# Substitutions in a minibinder against a Hymenobacter DUF4251 protein

The target is a DUF4251 domain-containing protein from Hymenobacter.

Target sequence: MLQRTCALAGLMTLSIAASGQSTKASRTTPPRPVDAGSTAARSTAAAAAPAAKLPAQFFGTHTYVAYVIFDPNHSSQPTRTRGVGGTLWLGPAGTYEKKLKIPGPYGPYTFNESGRYTVKGNRINFTYAESKGQPVSYGGTFHFDTASLSMGMILNEDEKGGREVFGLVVKGTENVERAFDDNGNVTIK

Starting binder: SKETLRIIIKRENKVLFEAEVELADDGNFKFPPDFYDALKKLVKDDDDDDDDDDDDDDDEEKEEEMLEQLKTLLSYLKLKLRRRRR

Predicted structure:
């Protein structure tokens, strides 16, 4: 059930619920391992080389500050979210908690999600169980910039350029204004 | 097979707006013909106590912002529905 209820200082709520038969995504064909995010923990160093450690500031709480959705099959103009918020916690043992806030007409919608993540090189993959226990995974590329304490993520990129681009900052550094481009690259304003 | 999203806006348990948006097999949302007009009308009707009549373009900008916010939410939910399941 994809129902979300926004709790605001107002008296209004907006609920969105999925109904009808779902199209089940069949993932019973594992002949595409490159797309499965099976290149799991960064410690596997499958890319090589003595794996570079992630910076210590990568682990911990990040605040969402930018979100852009590209869906070129449906529009040449991306959907740019104004006022995205919430947090992403990345644990050093590979657990995460996502509390994404997307503004709505009667206040923000909060999307909570927790599970495990893996990192290999510049790729990150998230796996969680939805309400009936079915595992769900998604991922993409990321770049953590230690100098600005910022992170760009490009998630769910498809072959036609559809993707989600998130900009995040280490919690406590939100007062430094940043600009994220459509590839998740950051500059300090 | 097809998926739908039912959008319900309530005030104190009273349904003020209800619409069903279909996610077609090609990945497009199919909105009811009057979806955006009905949503804009709801926003104006709900604003009766906050309408100060200062002849401000804020009302048109507010409506556009609310429609963009709903578009963003629907786009996010579409992407979330398409995540890989095992």
């Amino acid at each position: 059930m994809l129902q979300r209820t926004c709790a605001l200082a107002g008296l209004m709520t907006l609920s969105i619920a999925a109904s009808g038969q779902s199209t089940k995504a069949s993932r019973t064909t594992p002949p595409r391992p490159v797309d499965a995010g099976s290149t799991a923990a960064r410690s596997t160093a499958a890319a090589a080389a003595p794996a570079a450690k992630l910076p210590a500031q990568f682990f911990g709480t990040h605040t969402y500050v930018a979100y852009v959705i590209f869906d070129p099959n449906h529009s040449s103009q991306p959907t740019r979210t104004r006022g995205v918020g919430g947090t992403l916690w990345l644990g050093p043992a590979g657990t995460y908690e996502k509390k994404l806030k997307i503004p709505g007409p009667y206040g923000p919608y909060t999307f909570n999600e927790s599970g495990r993540y893996t990192v290999k090189g510049n790729r990150i993959n998230f796996t969680y169980a939805e309400s009936k226990g079915q595992p769900v995974s998604y991922g993409g590329t990321f770049h953590f910039d230690t100098a600005s304490l910022s992170m760009g993520m490009i998630l769910n990129e498809d072959e036609k350029g559809g993707r989600e681009v998130f900009g995040l900052v280490v919690k406590g550094t939100e007062n430094v204004e940043r600009a994220f481009d459509d590839n998740g690259n950051v500059t300090i304003k | 097979s097809k998926e739908t999203l039912r959008i319900i806006i309530k005030r104190e348990n009273k349904v003020l707006f209800e619409a069903e948006v279909e996610l077609a097999d090609d990945g497009n949302f199919k909105f009811p013909p009057d979806f955006y007009d009905a949503l804009k009308k709801l926003v104006k009707d709900d604003d009766d106590d906050d309408d100060d009549d200062d002849d401000d373009d804020d009302d048109e900008e507010k409506e556009e912002e609310m429609l963009e916010q709903l578009k963003t939410l629907l786009s996010y939910l579409k992407l979330k529905l398409r995540r890989r399941r095992r």

All structures and binding effects described here are computed predictions, not measurements.

## 1. S1Y+G27L

S1Y+G27L is less likely to bind than the starting design, by the model. Binder S1 has no stable contact, and G27, on the third strand, only grazes target H74. The variant cannot be placed reliably, so contacts cannot explain the loss, and the starting design remains the current lead.

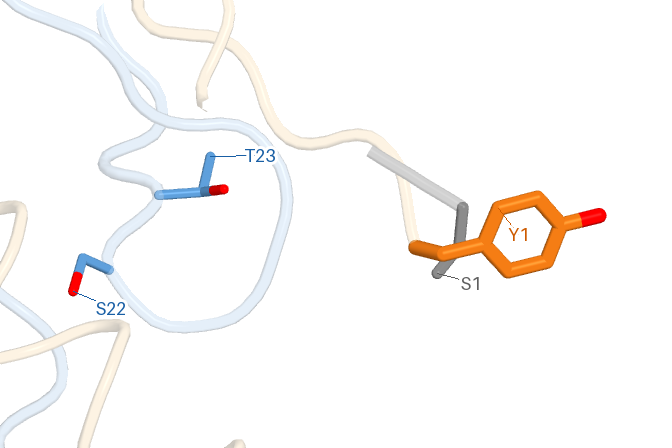
S1Y, with the old side chain in gray, the new one in orange, and target S22 and T23 in blue. These views use one predicted model apiece and draw its polar contacts as dashes; the text follows the consensus of the predictions, so the two can differ.

## 2. E12I+L42F

With E12I+L42F, the model makes binding less likely. The binder's loop residue 12 loses its light touch on target L11, and residue 42, in the first helix, loses its own on target Y106. The binder sits differently, and either substitution could be responsible.

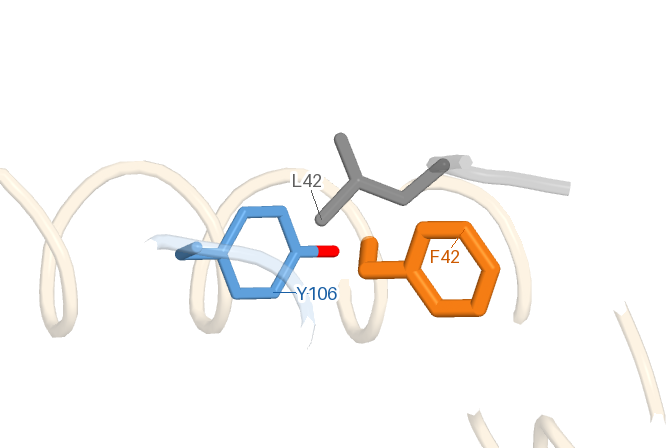
L42F beside target Y106.

## 3. L42I+R84S

L42I+R84S leaves the predicted likelihood of binding about the same and is not kept. In the binder's tail, R84 shares a backbone hydrogen bond with target S137, whereas S84 merely brushes target V136. Residue 42 trades a marginal contact with target Y106 for one with M12. That tail hydrogen bond seems dispensable here.

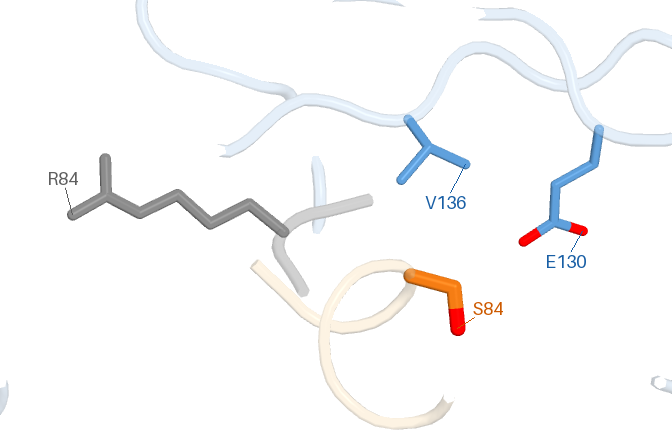
R84S near target E130 and V136, with the old binder overlaid on the new pose.

## 4. T72V+L79F

T72V+L79F is more likely to bind, by the model, and becomes the current lead. Both positions lie on the binder's second helix. T72 rests on target T79 and T81; valine, with a methyl replacing the hydroxyl, keeps T81 and reaches target Y67 and I69. L79 meets target I69 and E164, while F79 spreads across target N156, G162, R163 and E164. Better nonpolar packing probably helps, though the two contributions cannot be separated.

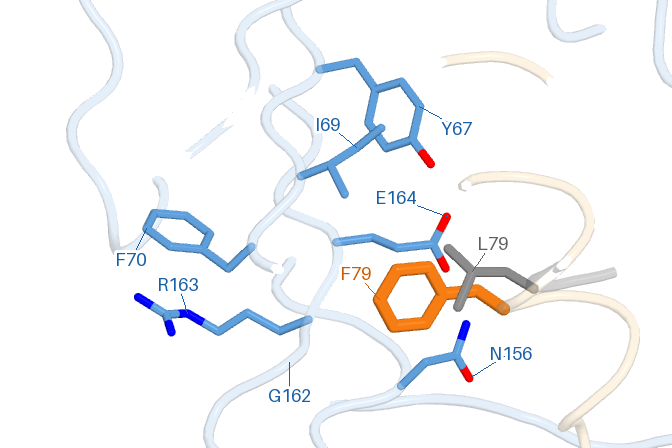
L79F among target I69, N156, G162, R163 and E164.

## 5. I8T+E12N

For I8T+E12N, modelled binding is about as likely as before, and the current lead stays. Residue 8, on the binder's first strand, keeps its hydrogen bond to target S15. That bond joins the backbones, so threonine, also β-branched, can plausibly stand in. N12 skims target L11 just as glutamate does.

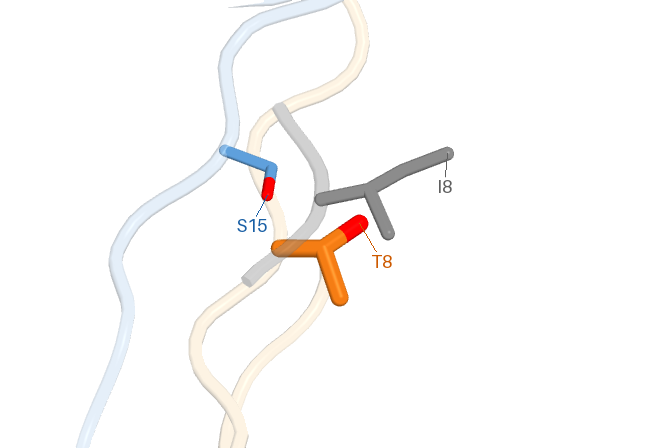
I8T opposite target S15.

## 6. E12I+E68K+F79I

The model rates E12I+E68K+F79I less likely to bind, so it is dropped. I79 retains target N156 and E164 but lacks the ring's packing against G162 and R163. K68 only grazes target T79 and R80, I12 leaves target L11, and the pose changes. Losing the broad aromatic face is one possible cause.

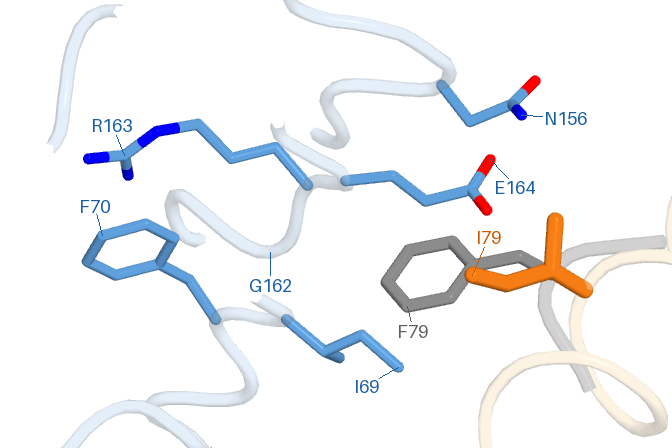
F79I with target N156, G162, R163 and E164.

## 7. E68F+S75I

E68F+S75I raises the predicted likelihood of binding, and both substitutions are carried forward. On the second helix, E68 hardly reaches target R80, but phenylalanine lies against target T79, T81 and R82, whose methyls and methylenes can suit a ring. I75 keeps serine's contact with target I69 while offering a more hydrophobic surface. Binder E65 also gains a salt bridge to target R82, although V72 loses target Y67 and I69.

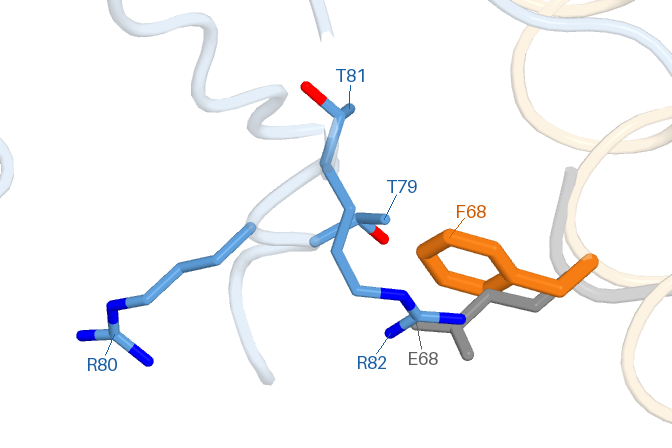
E68F alongside target T79, R80, T81 and R82.

## 8. E12L+V72L

E12L+V72L comes out less likely to bind in the model and is set aside. L72 adds target I69 to its contact with T81, but binder F68 loses T81, perhaps crowded by the longer side chain. L12 makes only glancing contacts with target A9 to L11, and may share the blame.

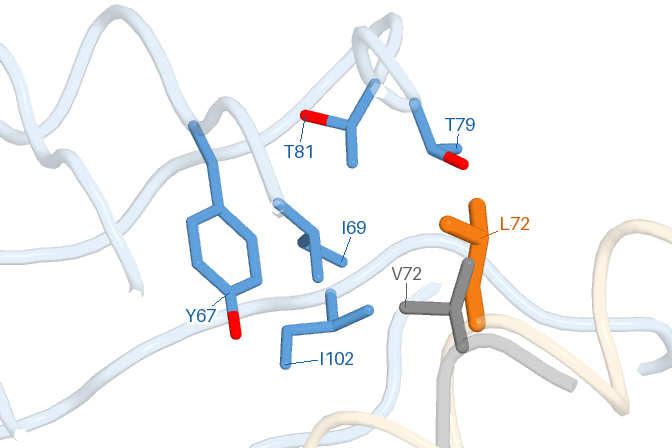
V72L near target Y67, I69 and T81.

## 9. L16W+F79K

With L16W+F79K, predicted binding is less likely, and the current lead stands. L16, on the binder's second strand, sits against target M12; tryptophan finds no lasting contact. K79 hydrogen-bonds to the backbone of target F70 but keeps only E164 from the ring's patch. The pose shifts, and the new polar bond apparently cannot repay the lost packing.

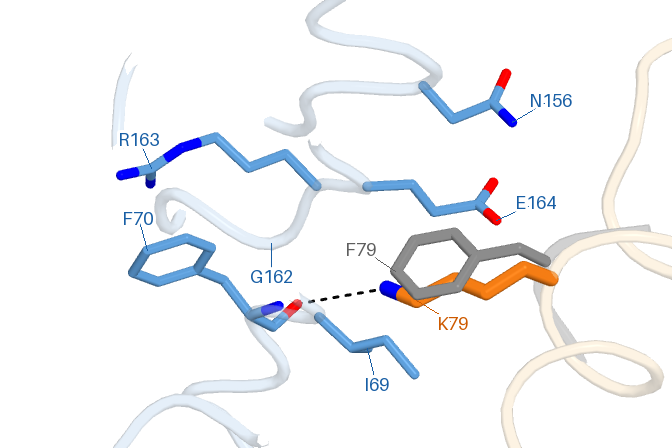
F79K with target I69, F70 and E164.

## 10. T4V+D47V

By the model, T4V+D47V is more likely to bind, making it the current lead. V4 gives up threonine's side-chain hydrogen bond to target S19 but preserves the backbone pairing. Residue 47, in the first helix, has no stable target contact either way, while binder R86 regains a backbone bond to target P135. The contacts do not clearly explain the gain.

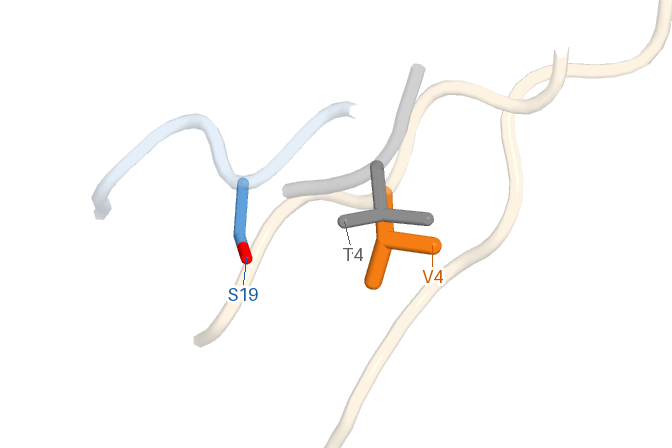
T4V opposite target S19.

## 11. I7V+V43F+R86Q

I7V+V43F+R86Q makes binding more likely in the model, and all three are kept. V43 has no persistent target contact, whereas F43 reaches from the first helix to target P105 and Y106, both natural partners for an aromatic ring. Binder D46 gains a hydrogen bond to that tyrosine. V7 still meets target I16, and Q86 exchanges the backbone bond to target P135 for loose contacts. The ring is an attractive explanation, but it is not tested alone.

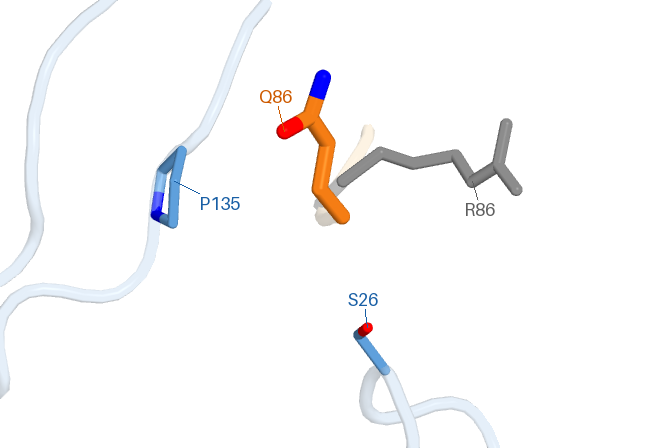
R86Q near target S26 and P135.

## 12. E3A+R6S

E3A+R6S is far less likely to bind, by the model, and is discarded. The binder's first strand slips by two residues: position 6 pairs with target S15 instead of A17, and V4 with target A17 instead of S19. Residue 3 moves from skimming target G20 and S22 to skimming I16 through S19, and binder L5 loses target A18. The altered register probably underlies the loss.

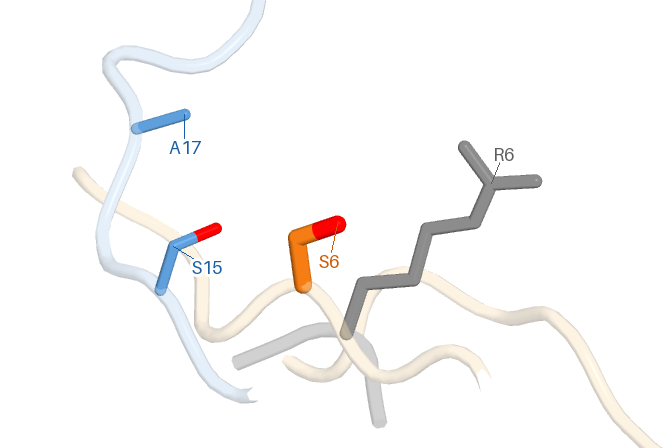
R6S with target S15 and A17.

## 13. R6S+E60D

R6S+E60D barely alters the modelled likelihood of binding and is not adopted. S6 holds the backbone bond to target A17, and position 60, on the second helix, stays off the interface. Since serine is tolerated here, the previous slip points to E3A, alone or combined with R6S.

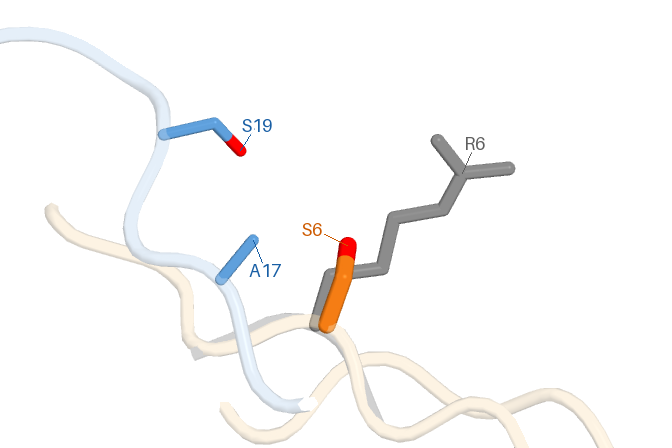
R6S with target A17 and S19.

## 14. V72T+R83I

V72T+R83I lowers the predicted likelihood of binding, leaving the current lead in place. Binder R83, although near the positive target K98, forms a salt bridge with target E113 and a hydrogen bond with Y128. Isoleucine retains only the packing against target V136 and Y138, and binder K80 takes over the salt bridge. T72 still touches target T81, so the cost could lie in arginine's lost polar bonds, the added hydroxyl at 72, or both.

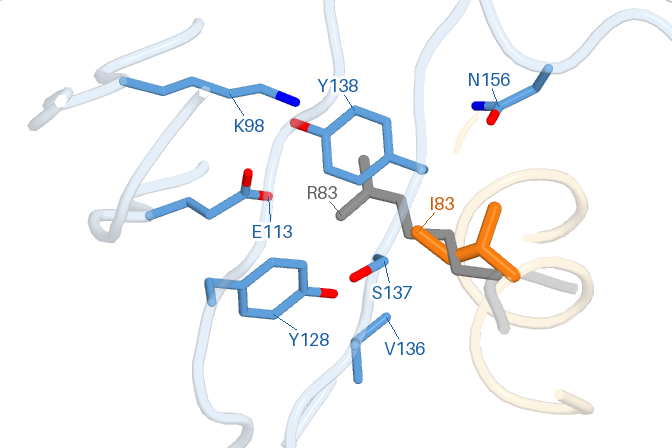
R83I among target K98, E113, Y128, V136 and Y138.

## 15. S1N+E12L

For S1N+E12L, the model finds binding far less likely, and neither is kept. In the current lead, E12 pairs its backbone with target L11 and S1 brushes target S22; both contacts vanish. The pose shifts, and the first strand loses its backbone bonds to target A17 and S19. A hydrophobic residue may disfavor the loop shape that supports this pairing, though S1N could contribute.

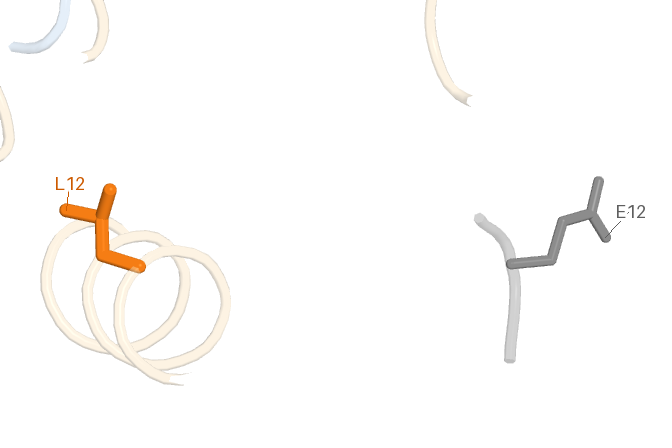
E12L, with the old binder overlaid on the new pose and no target residue near enough to draw.

## 16. K10N+E12G

K10N+E12G is predicted to be about as likely to bind as the current lead, which is retained. N10 and G12 preserve the backbone bonds to target T13 and L11, respectively. Neither charge appears essential, suggesting that any trouble at position 12 comes from hydrophobic bulk.

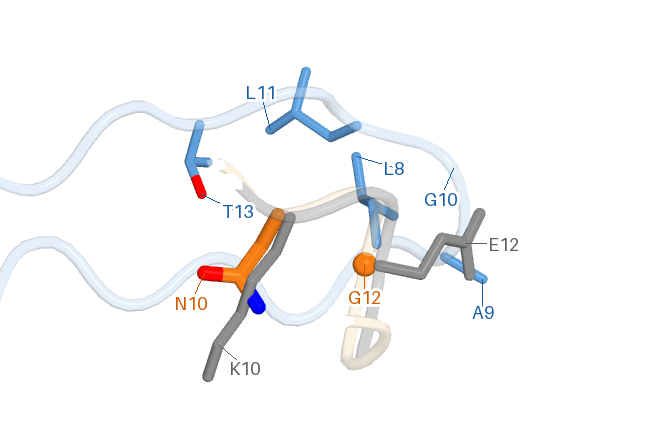
K10N+E12G near target G10, L11 and T13.

## 17. L5Q+K80D

With L5Q+K80D, binding becomes far less likely by the model, and the pair is rejected. Q5 still lies against target I16 and A18, putting a polar amide on a nonpolar surface. Binder I9 loses target L14 and Y106, and binder L16 loses target M12. Residue 80 only grazes target Y128 either way, so the mismatch at 5 is the simpler explanation, though the charge reversal may matter too.

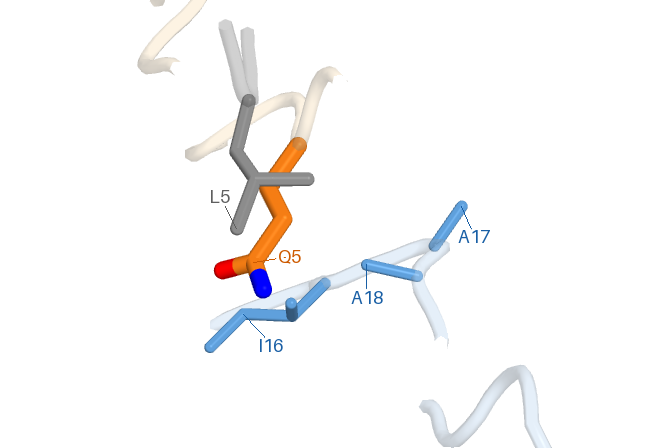
L5Q beside target I16, A17 and A18, with the old binder overlaid on the new pose.

## 18. K10N+F43G

K10N+F43G is less likely to bind in the model and is not carried forward. G43 makes a backbone hydrogen bond to target Y106 but loses the ring's packing against P105 and Y106. The first strand realigns, with residue 10 pairing with target I16 instead of T13. Because K10N is tolerated in variant 16, suspicion falls on glycine, which removes the ring and tends to destabilize helices.

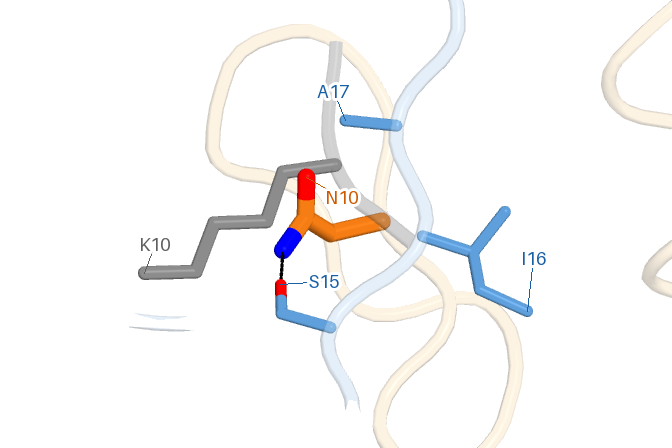
K10N near target S15, I16 and A17, with the old binder overlaid on the new pose.

## What the target wants from a binder

The best design is variant 11, which carries T4V+I7V+V43F+D47V+E68F+T72V+S75I+L79F+R86Q. By the model, it is far more likely to bind than the starting design, and its interface is confidently predicted.

Final binder: SKEVLRVIIKRENKVLFEAEVELADDGNFKFPPDFYDALKKLFKDDVDDDDDDDDDDDDEEKEEEMLFQLKVLLIYLKFKLRRRRQ

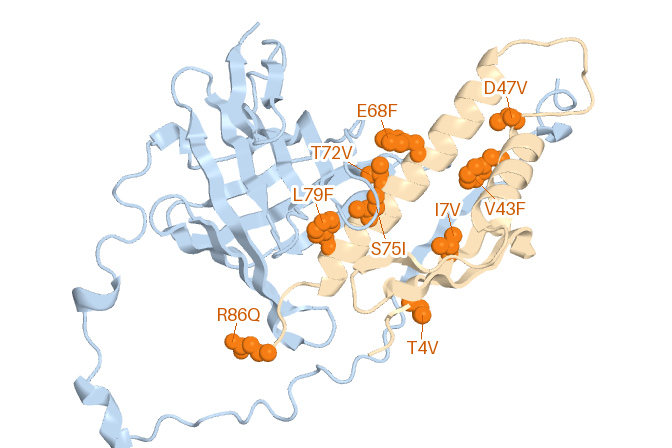
The final complex, with the target pale blue, the binder pale orange, and side chains that differ from the start as orange spheres.

The predictions favor a binder strand whose residues 4, 6, 8 and 10 pair with the backbone of target S19, A17, S15 and T13. These positions tolerate side-chain changes, while hydrophobic residues at 5, 7 and 9 cover target A18, I16 and L14.

On the second helix, binder L73, Y76 and L77, never varied, occupy the hydrophobic patch around target I102 and F111. Around them, the favored designs have aromatic rings at 43, 68 and 79, valine at 72 and isoleucine at 75. Binder E65, K78, R83 and R85 supply charges complementary to target R82, D71, E113 and E130, though only R83 is tested.

The predictions argue against bulky hydrophobics at binder position 12, a polar residue at 5, removing the rings at 43 or 79, and changes that move the strand out of register. Each of these preferences is inferred from substitutions made in combination.